Substitutions in a nanobody directed at glycerol dehydratase

The target was glycerol dehydratase from Vagococcus carniphilus, possibly a single domain of it: MRVMVDLFVKPVIMFSYTKEVNQEIIQPILNGLEEEGIPFLLEEKEIMNINAEAYVGAVASSLQVGICCDEEMIVIHHKNLKEDEPYMMLTRYQTRPKEQLKNFGANAARLVKGIPFKVIE

The starting binder was a nanobody of 118 residues: QVQLVETGGGLVQAGGSLRLSCATSGFLFRFHIMGWYRQAPGKERELVASIYTDGSAQYADSVKGRFTISRDNAKNTISLEMNSLKPDDTAVYYCNIVTGTERGPDNWGQGTQVTVSS

Predicted starting complex, target first:
């Protein structure tokens, strides 16, 4: 059964994650996005290549930014880059301090806004 | 495990009102765009209302001005106030996340039947 999403009039960052990701671990990243005030669409997907999926999201996004994560890494991508060269990435992100994760999420929104990034300590 | 439980449907005369409710669990509700979908016999399931994480809402033209979607992030629920109901609103109503894919969400509840008599 197919459902077309035809009510996307509000621009969003696309954020996809694999089924294996612990959703509570990504909450700090989502809080960072939320606090910066840029809307996002969060979606679980079957993902073969993190860079490619983030890129697909960036191309689909009218804000030109896509985020994708699996258990090992998270990437922020932009539609104007090469598919295999994401804008930012964190490896082993699930063990990092919550403040670092929150700043990473905020930086996806700040990429949209064109303002200085928060430091990833 | 995602769970979606729709309630509040029933038989109502044209011009009447109903309020649907959806209880959810098993996912980060407050960070998802949520929607009400409906499926009439012989038709594909269609999104009729969506609500963004900040509470702003969007509506299909066929229900705009008559339906109101709302969410309660503390209870992980969404609701649909349906006013000025028409026979064409007759359908099974479902709640779910809103996705960026043509395939749509994978997990669906049983839905709740709304029947509008003329």
């Amino acid at each position: 059964m197919r459902v077309m999403v035809d009510l996307f009039v509000k621009p969003v960052i696309m954020f996809s994650y694999t089924k294996e990701v612990n959703q509570e671990i990504i909450q700090p990243i989502l809080n960072g996005l939320e606090e910066e005030g840029i809307p996002f669409l969060l979606e679980e997907k079957e993902i073969m290549n993190i860079n490619a999926e983030a890129y697909v999201g960036a191309v689909a996004s009218s804000l030109q930014v896509g985020i994708c994560c699996d258990e090992e890494m998270i990437v922020i991508h932009h539609k104007n880059l090469k598919e295999d060269e994401p804008y930012m990435m964190l490896t082993r992100y699930q063990t990092r301090p919550k403040e670092q994760l929150k700043n990473f999420g905020a930086n996806a929104a700040r990429l949209v806004k064109g303002i200085p990034f928060k430091v990833i300590e | 495990q995602v769970q979606l439980v729709e309630t509040g449907g029933g038989l109502v005369q044209a011009g009447g009102s109903l309020r649907l409710s959806c209880a959810t669990s098993g996912f980060l509700f407050r960070f998802h765009i949520m929607g009400w979908y409906r499926q009439a016999p012989g038709k594909e399931r269609e999104l009729v209302a969506s609500i963004y994480t900040d509470g702003s809402a969007q509506y299909a033209d066929s229900v705009k001005g008559r339906f109101t979607i709302s969410r309660d992030n503390a209870k992980n629920t969404i609701s649909l106030e349906m006013n000025s109901l028409k026979p064409d609103d007759t359908a099974v109503y479902y709640c779910n996340i809103v996705t960026g894919t043509e395939r749509g969400p994978d997990n669906w509840g049983q839905g709740t039947q709304v029947t509008v008599s003329s």

The site had three parts. On a helical face of the target, Gln23, Gln27, Leu30, Asn31 and Glu34 met the nanobody's CDR1. A neighboring strand, Phe40 to Glu43, was shared by CDR1 and CDR3. Near the target's N-terminus, Leu7 and the loop from Phe8 to Val12 met CDR2, with help from one framework residue and one in CDR3. Both chains are numbered sequentially, with no antibody numbering scheme.

The structures here were all modeled, so every effect on binding is a prediction and none is a measurement. In each round, a script made one or two substitutions in the incumbent, the best design up to that point, and the variant was compared with it.

Round one tried Y52D, and the variant was predicted to bind far more weakly. The binder's Tyr52, in CDR2, had rested against the target's Lys10. Aspartate might seem a natural partner for a lysine, but the variant could not be placed reliably on the target. The binder's Asp54 already paired with that charge, so the substitution probably gave up a broad aromatic surface for little return.

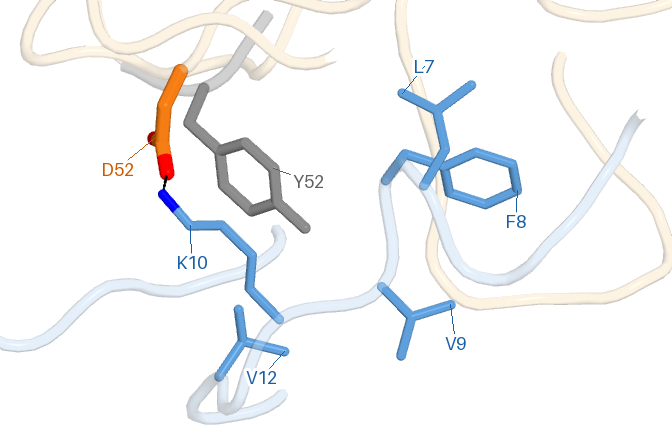
Y52D beside target residues Leu7 to Lys10 and Val12, with the old side chain in gray, the new one in orange and the target in blue. Here and below, any dashes link polar atoms that lie close in one sampled model; the description keeps to bonds found in a majority of the models.

Round two, R30L+R103F, was far inferior by the score. In CDR1, Arg30 had formed a salt bridge with the target's Glu34 and a hydrogen bond with its Asn31, neither of which leucine can make. Arg103, in CDR3, had no lasting partner. Losing the salt bridge was a plausible cause, but the modeled placement was uncertain and the two substitutions could not be separated.

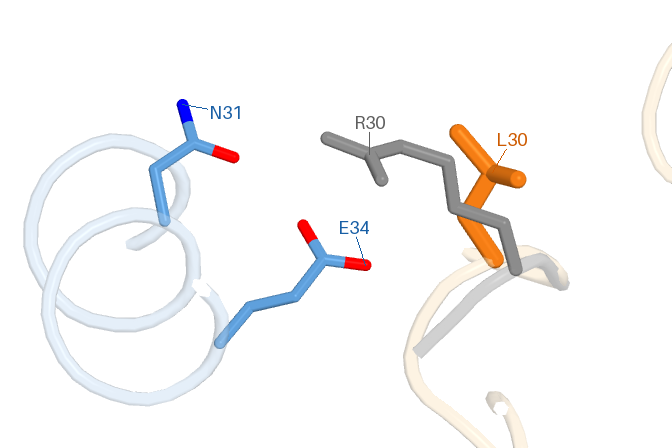
R30L near the target's Asn31 and Glu34, with the variant laid onto the earlier design's pose.

With F31Y+E102Q, round three gave a design predicted to bind more tightly. In CDR1, Tyr31 kept the phenylalanine's contacts with the target's Gln27, Leu30 and Phe40, and also reached Glu34. In CDR3, Glu102 had only grazed the target's Arg2 and Met4, whereas the neutral Gln102 lay against its Val3. The binder's Arg30 lost its hydrogen bond to Asn31. Either substitution could have supplied the gain, and both went into the new incumbent.

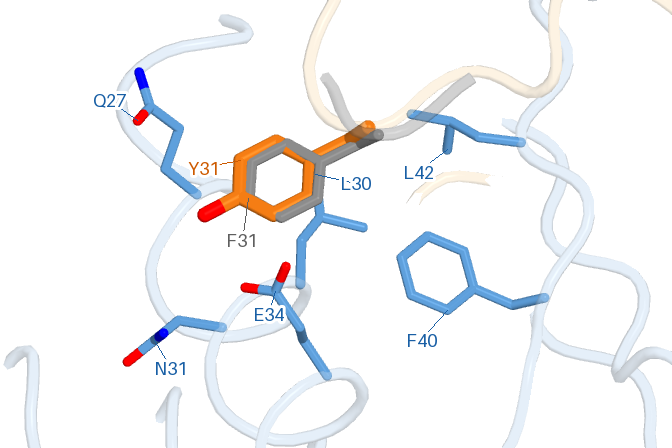
F31Y among the target's Gln27, Leu30, Asn31, Glu34, Phe40 and Leu42.

Round four brought Y52R+G100K, and predicted binding became far weaker. The incumbent's Tyr52 lay across the target's Phe8, Lys10 and Val12 and hydrogen-bonded to the Lys10 backbone, while Gly100 in CDR3 used its own backbone to bond with the target's Glu43. The variant had no dependable placement. Arginine may have been a poor substitute for the ring, especially beside a lysine, or a long side chain at 100 may have disturbed the loop.

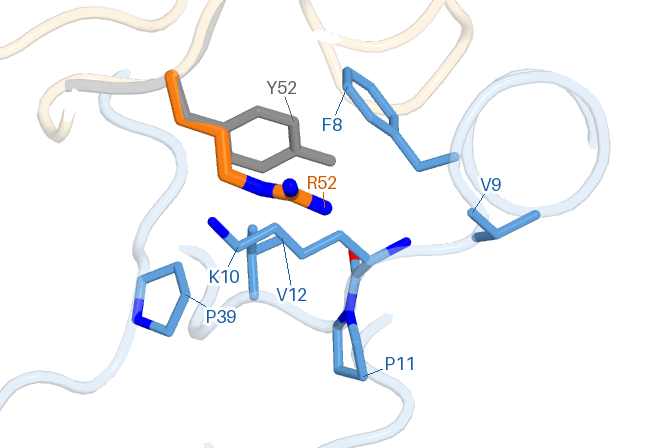
Y52R near the target's Phe8, Lys10 and Val12, with the variant laid onto the earlier design's pose.

In round five, Q102G proved superior by the score. Glycine gave up the glutamine's contact with the target's Val3 and made no persistent contact itself, while the binder's Gln58 gained one with the target's Lys10. Perhaps the extra backbone freedom let CDR3 settle more comfortably, though the contacts did not establish that. Gly102 was carried forward.

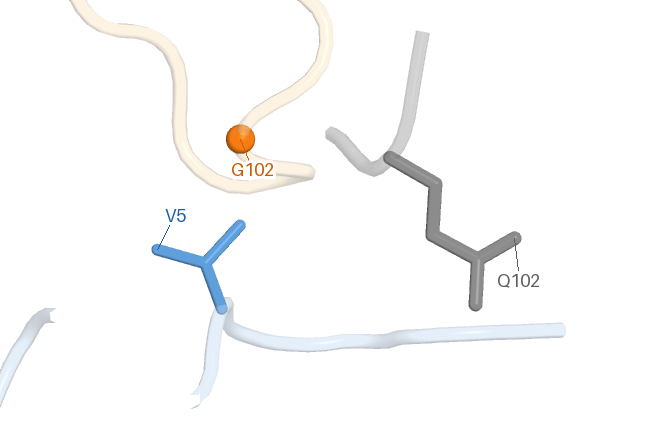
Q102G near the target's Val5, with the old binder laid onto the new pose.

Next door, R103G in round six was predicted to bind more weakly. Neither arginine nor glycine held on to the target, but other contacts shifted. The binder's Thr101 gained hydrogen bonds to the target's Glu43 and Lys45, while Thr99 lost touch with Glu43 and Gln58 with Lys10. Arg103 may have helped shape CDR3 without binding directly, and the incumbent kept it.

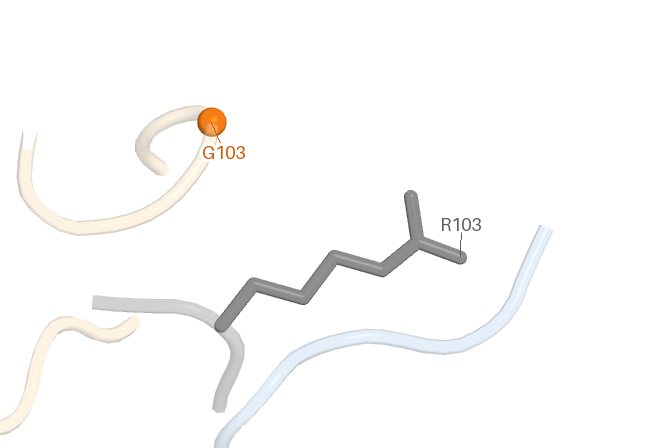
R103G, with the old binder laid onto the new pose and no target residue close enough to draw.

Round seven, S50W, left the score about level. Ser50 in CDR2 had only brushed the target's Phe8, and the much larger tryptophan did no more than brush Asp6 and Leu7. The binder's Tyr31 regained a contact with Glu34 that had lapsed, but His32 lost a hydrogen bond to the target's Tyr17, Tyr52 lost its bond to the Lys10 backbone, and Gln58 came away from Lys10. The added bulk apparently found no pocket to fill, and Ser50 stayed.

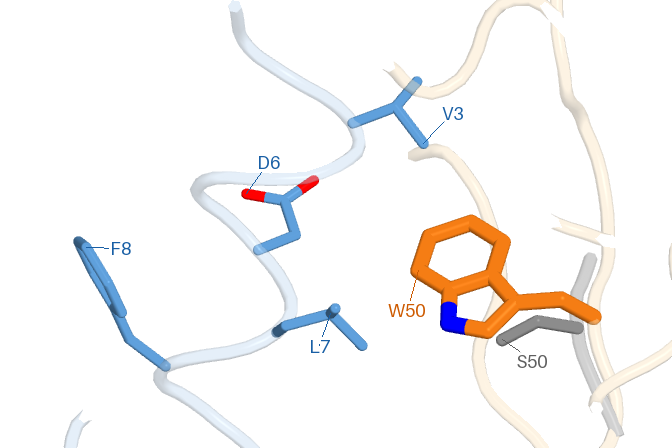
S50W beside the target's Val3, Asp6, Leu7 and Phe8.

H32Y, in round eight, was predicted to bind more tightly. His32 in CDR1 had hydrogen-bonded to the target's Tyr17 and leaned on its Leu42. Tyrosine preserved both interactions, added close packing with Tyr17 and made a further hydrogen bond to the target's Gln23. The neighboring Tyr31 gained contacts with the target's Asn31 and Glu34, although Gln58 lost the one with Lys10. A longer aromatic side chain with a polar tip seemed to suit this spot between strand and helix, and the variant became the incumbent.

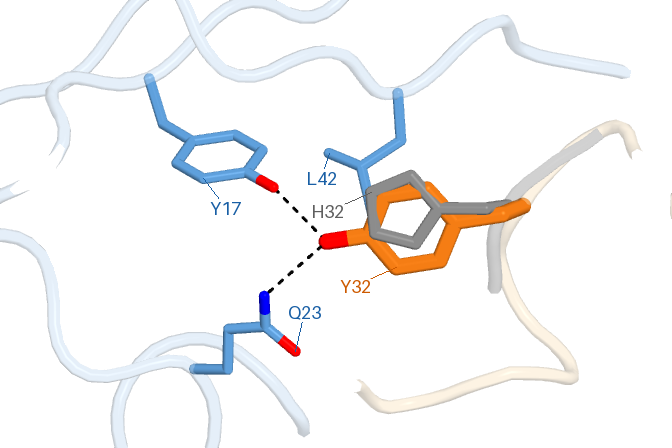
H32Y among the target's Tyr17, Gln23 and Leu42.

In round nine, T99E was far inferior by the score. Thr99 in CDR3 had sat against the target's Glu43. Glutamate still touched that residue, but now two negative charges lay close together. Their repulsion was the likeliest explanation, and the neutral threonine was retained.

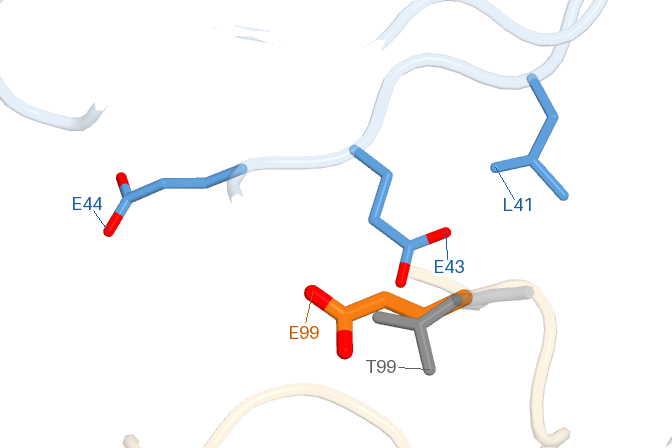
T99E beside the target's Leu41, Glu43 and Glu44.

Weaker binding was predicted for R30K+G102A in round ten. Lys30 preserved the salt bridge to the target's Glu34, and Ala102 made no regular contact where glycine had just skimmed the target's Met4. Such small differences did not explain the decline. Lysine may have paired less well than arginine's broad guanidinium group, or alanine may have restricted the loop, but neither was tested alone.

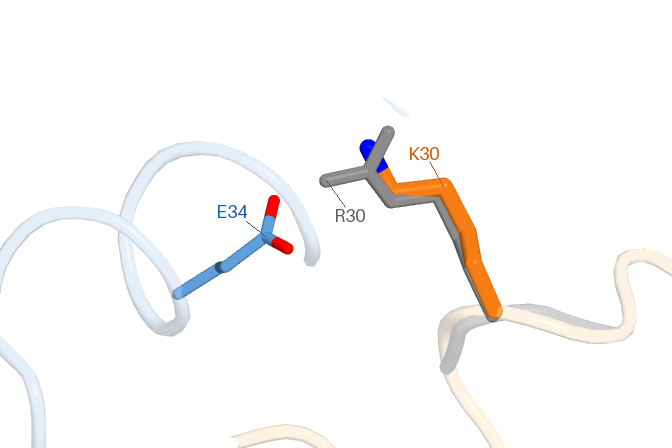
R30K opposite the target's Glu34.

Round eleven tried Q58N, with essentially no change in predicted binding. Gln58 in CDR2 had contacted the target's Leu7 and Val9 and hydrogen-bonded to the Val9 backbone. Asparagine, one carbon shorter, only just reached Leu7, Phe8 and Val9. Those glutamine contacts therefore appeared to contribute little, though with no gain on offer the incumbent stood.

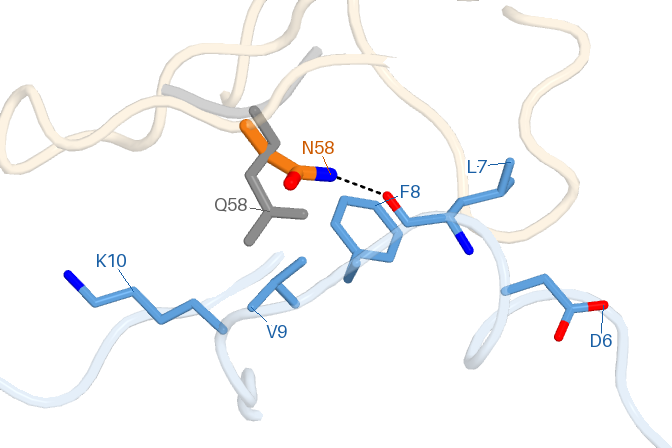
Q58N alongside target residues Asp6 to Lys10.

S50T, in round twelve, scored about the same as the incumbent. Serine had been marginally in touch with the target's Leu7, threonine had no consistent partner, and the framework's Leu47 lost its own contact with Leu7. Together with the tryptophan result, this suggested that position 50 had little say in the interface. Serine remained.

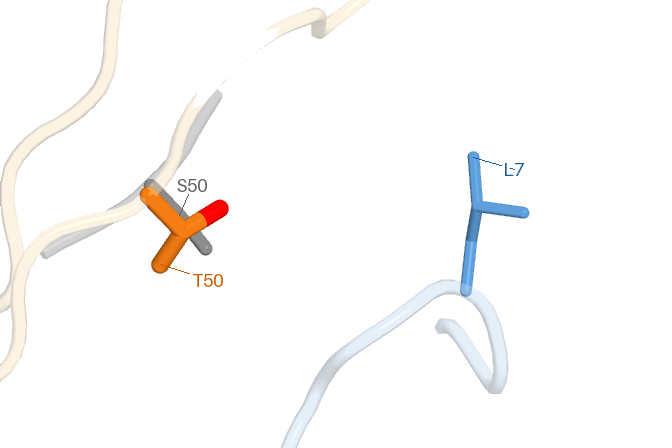
S50T near the target's Leu7.

For L28S in round thirteen, the prediction was weaker binding. Leu28 in CDR1 had lain along the target's Gln23 and Gln27, with a backbone hydrogen bond to Gln23. Serine replaced all of that with a hydrogen bond to Gln27, and the binder's Tyr31 gained a bond to the target's Asn31 while losing contact with Glu34. The new polar bonds apparently could not make up for leucine's fit against the helix.

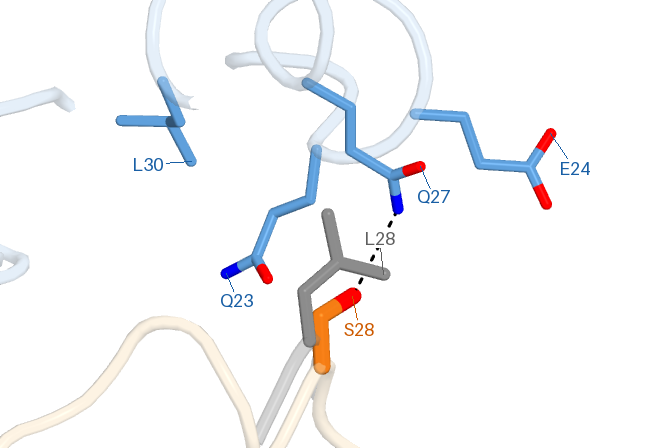
L28S beside the target's Gln23, Glu24, Gln27 and Leu30.

Round fourteen restored the original residue with Y31F, and predicted binding hardly moved. Without the hydroxyl, the binder lost a hydrogen bond to the target's Gln27 and contacts with Asn31 and Glu34, but the ring still rested on Gln27, Leu30 and Phe40. The hydroxyl thus seemed dispensable here. That hinted that E102Q had mattered in round three, although the rest of the binder had since changed. The incumbent kept Tyr31.

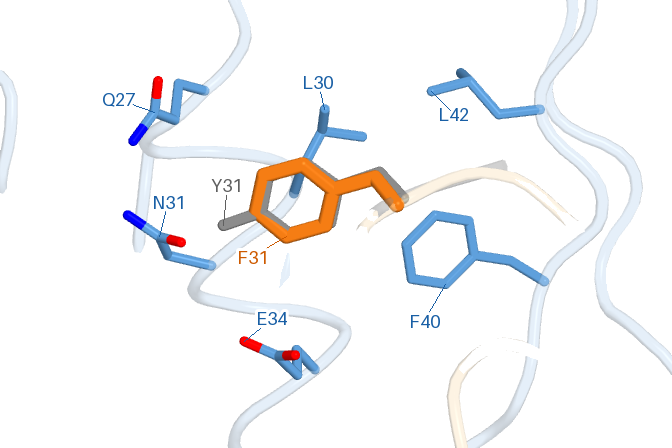
Y31F among the target's Gln27, Leu30, Asn31, Glu34, Phe40 and Leu42.

L28T, in round fifteen, was inferior by the score. Threonine made only glancing contact with the target's Gln23 and Gln27, and leucine's backbone hydrogen bond was gone. The binder's Arg30 and Tyr31 both gained hydrogen bonds to the target's Asn31, while Tyr31 lost its packing with Asn31 and Glu34. As with serine, a short polar side chain seemed unable to cover the surface that leucine did.

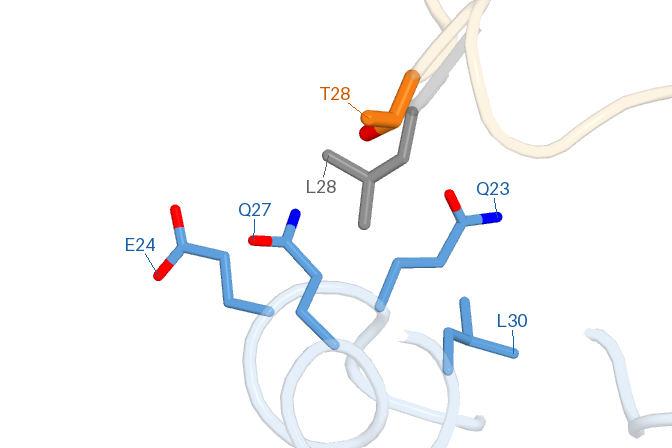
L28T beside the target's Gln23, Glu24, Gln27 and Leu30.

Round sixteen tested Y31S, which was predicted to bind far more weakly. Tyr31 had spanned the target's Gln27, Leu30, Asn31, Glu34 and Phe40, and with serine in its place no trustworthy complex emerged. Phenylalanine had kept the ring without the hydroxyl, whereas serine kept a hydroxyl without the ring. The comparison pointed to the ring as the important part, probably because it covered the nonpolar Leu30 and Phe40.

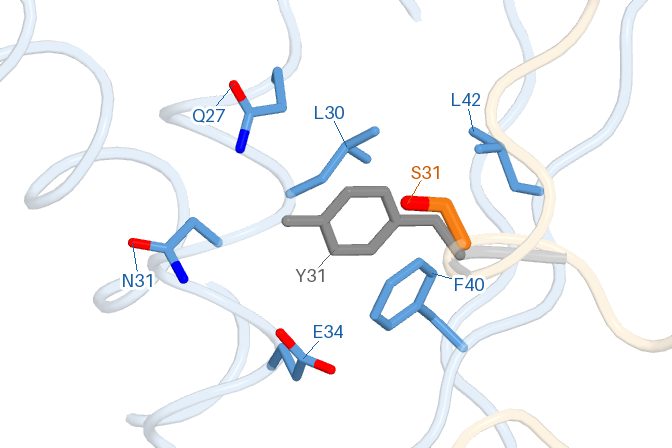
Y31S near the target's Gln27, Leu30 and Phe40, with the variant laid onto the earlier design's pose.

In round seventeen, F27Q made no appreciable difference to the score. Phe27 in CDR1 had scarcely met the target's Gln23, whereas the new glutamine lay against it and hydrogen-bonded to the target's own Gln27. The binder's Leu28 gained contacts with Tyr17 and Leu42, and its Ile97 with Glu43. However, Leu28 and Tyr32 both lost their hydrogen bonds to Gln23, and Tyr31 lost contact with Glu34. Gains and losses appeared to cancel, and the incumbent stayed.

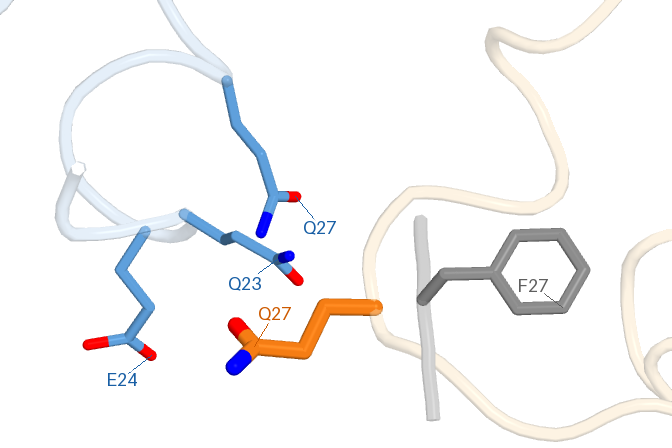
F27Q beside the target's Gln23, Glu24 and Gln27.

The best design overall was therefore the one from round eight, carrying F31Y+H32Y+E102G relative to the start. It was predicted to bind far more tightly than the starting nanobody, and its interface was modeled with confidence. Its sequence was: QVQLVETGGGLVQAGGSLRLSCATSGFLFRYYIMGWYRQAPGKERELVASIYTDGSAQYADSVKGRFTISRDNAKNTISLEMNSLKPDDTAVYYCNIVTGTGRGPDNWGQGTQVTVSS

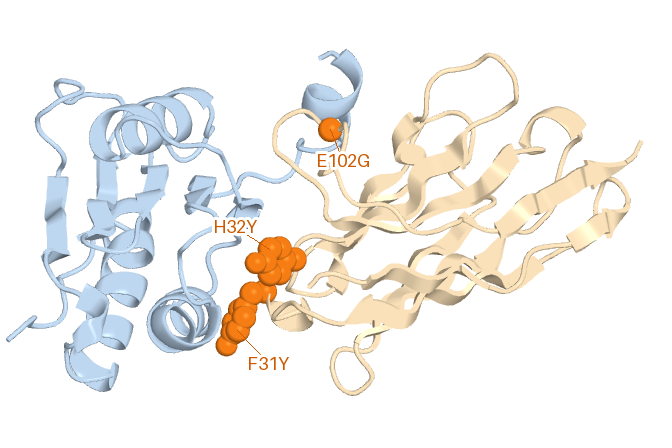
The whole final complex, with the target in pale blue, the binder in pale orange and the side chains that differ from the start as orange spheres.

So what did this target want from a binder? The predictions favored a CDR1 with substantial side chains against the helix and the adjoining strand. That meant leucine at 28 along the target's Gln23 and Gln27, an aromatic ring at 31 over Leu30 and Phe40, and tyrosine at 32 reaching Tyr17, Gln23 and Leu42. Arg30 supplied a positive charge for the target's Glu34, though it was only ever changed alongside another residue.

In CDR2, the predictions favored keeping Tyr52 across the target's Phe8, Lys10 and Val12. The binder's Asp54 and Ser56 served as polar partners for Lys10, but were never varied. In CDR3, the preferred arrangement had neutral Thr99 and the Gly100 backbone beside the target's Glu43, glycine at 102 and arginine retained at 103. Binder positions 27, 50 and 58 tolerated the substitutions tried without benefiting from them.

The predictions argued against short polar residues at 28 or 31, a charged residue in place of the ring at 52, and a negative charge at 99 next to the target's Glu43. Extra hydrogen bonds alone were a poor guide, since several variants gained them without improving. The predictions more consistently favored keeping leucine and aromatic rings seated on the target and keeping like charges apart.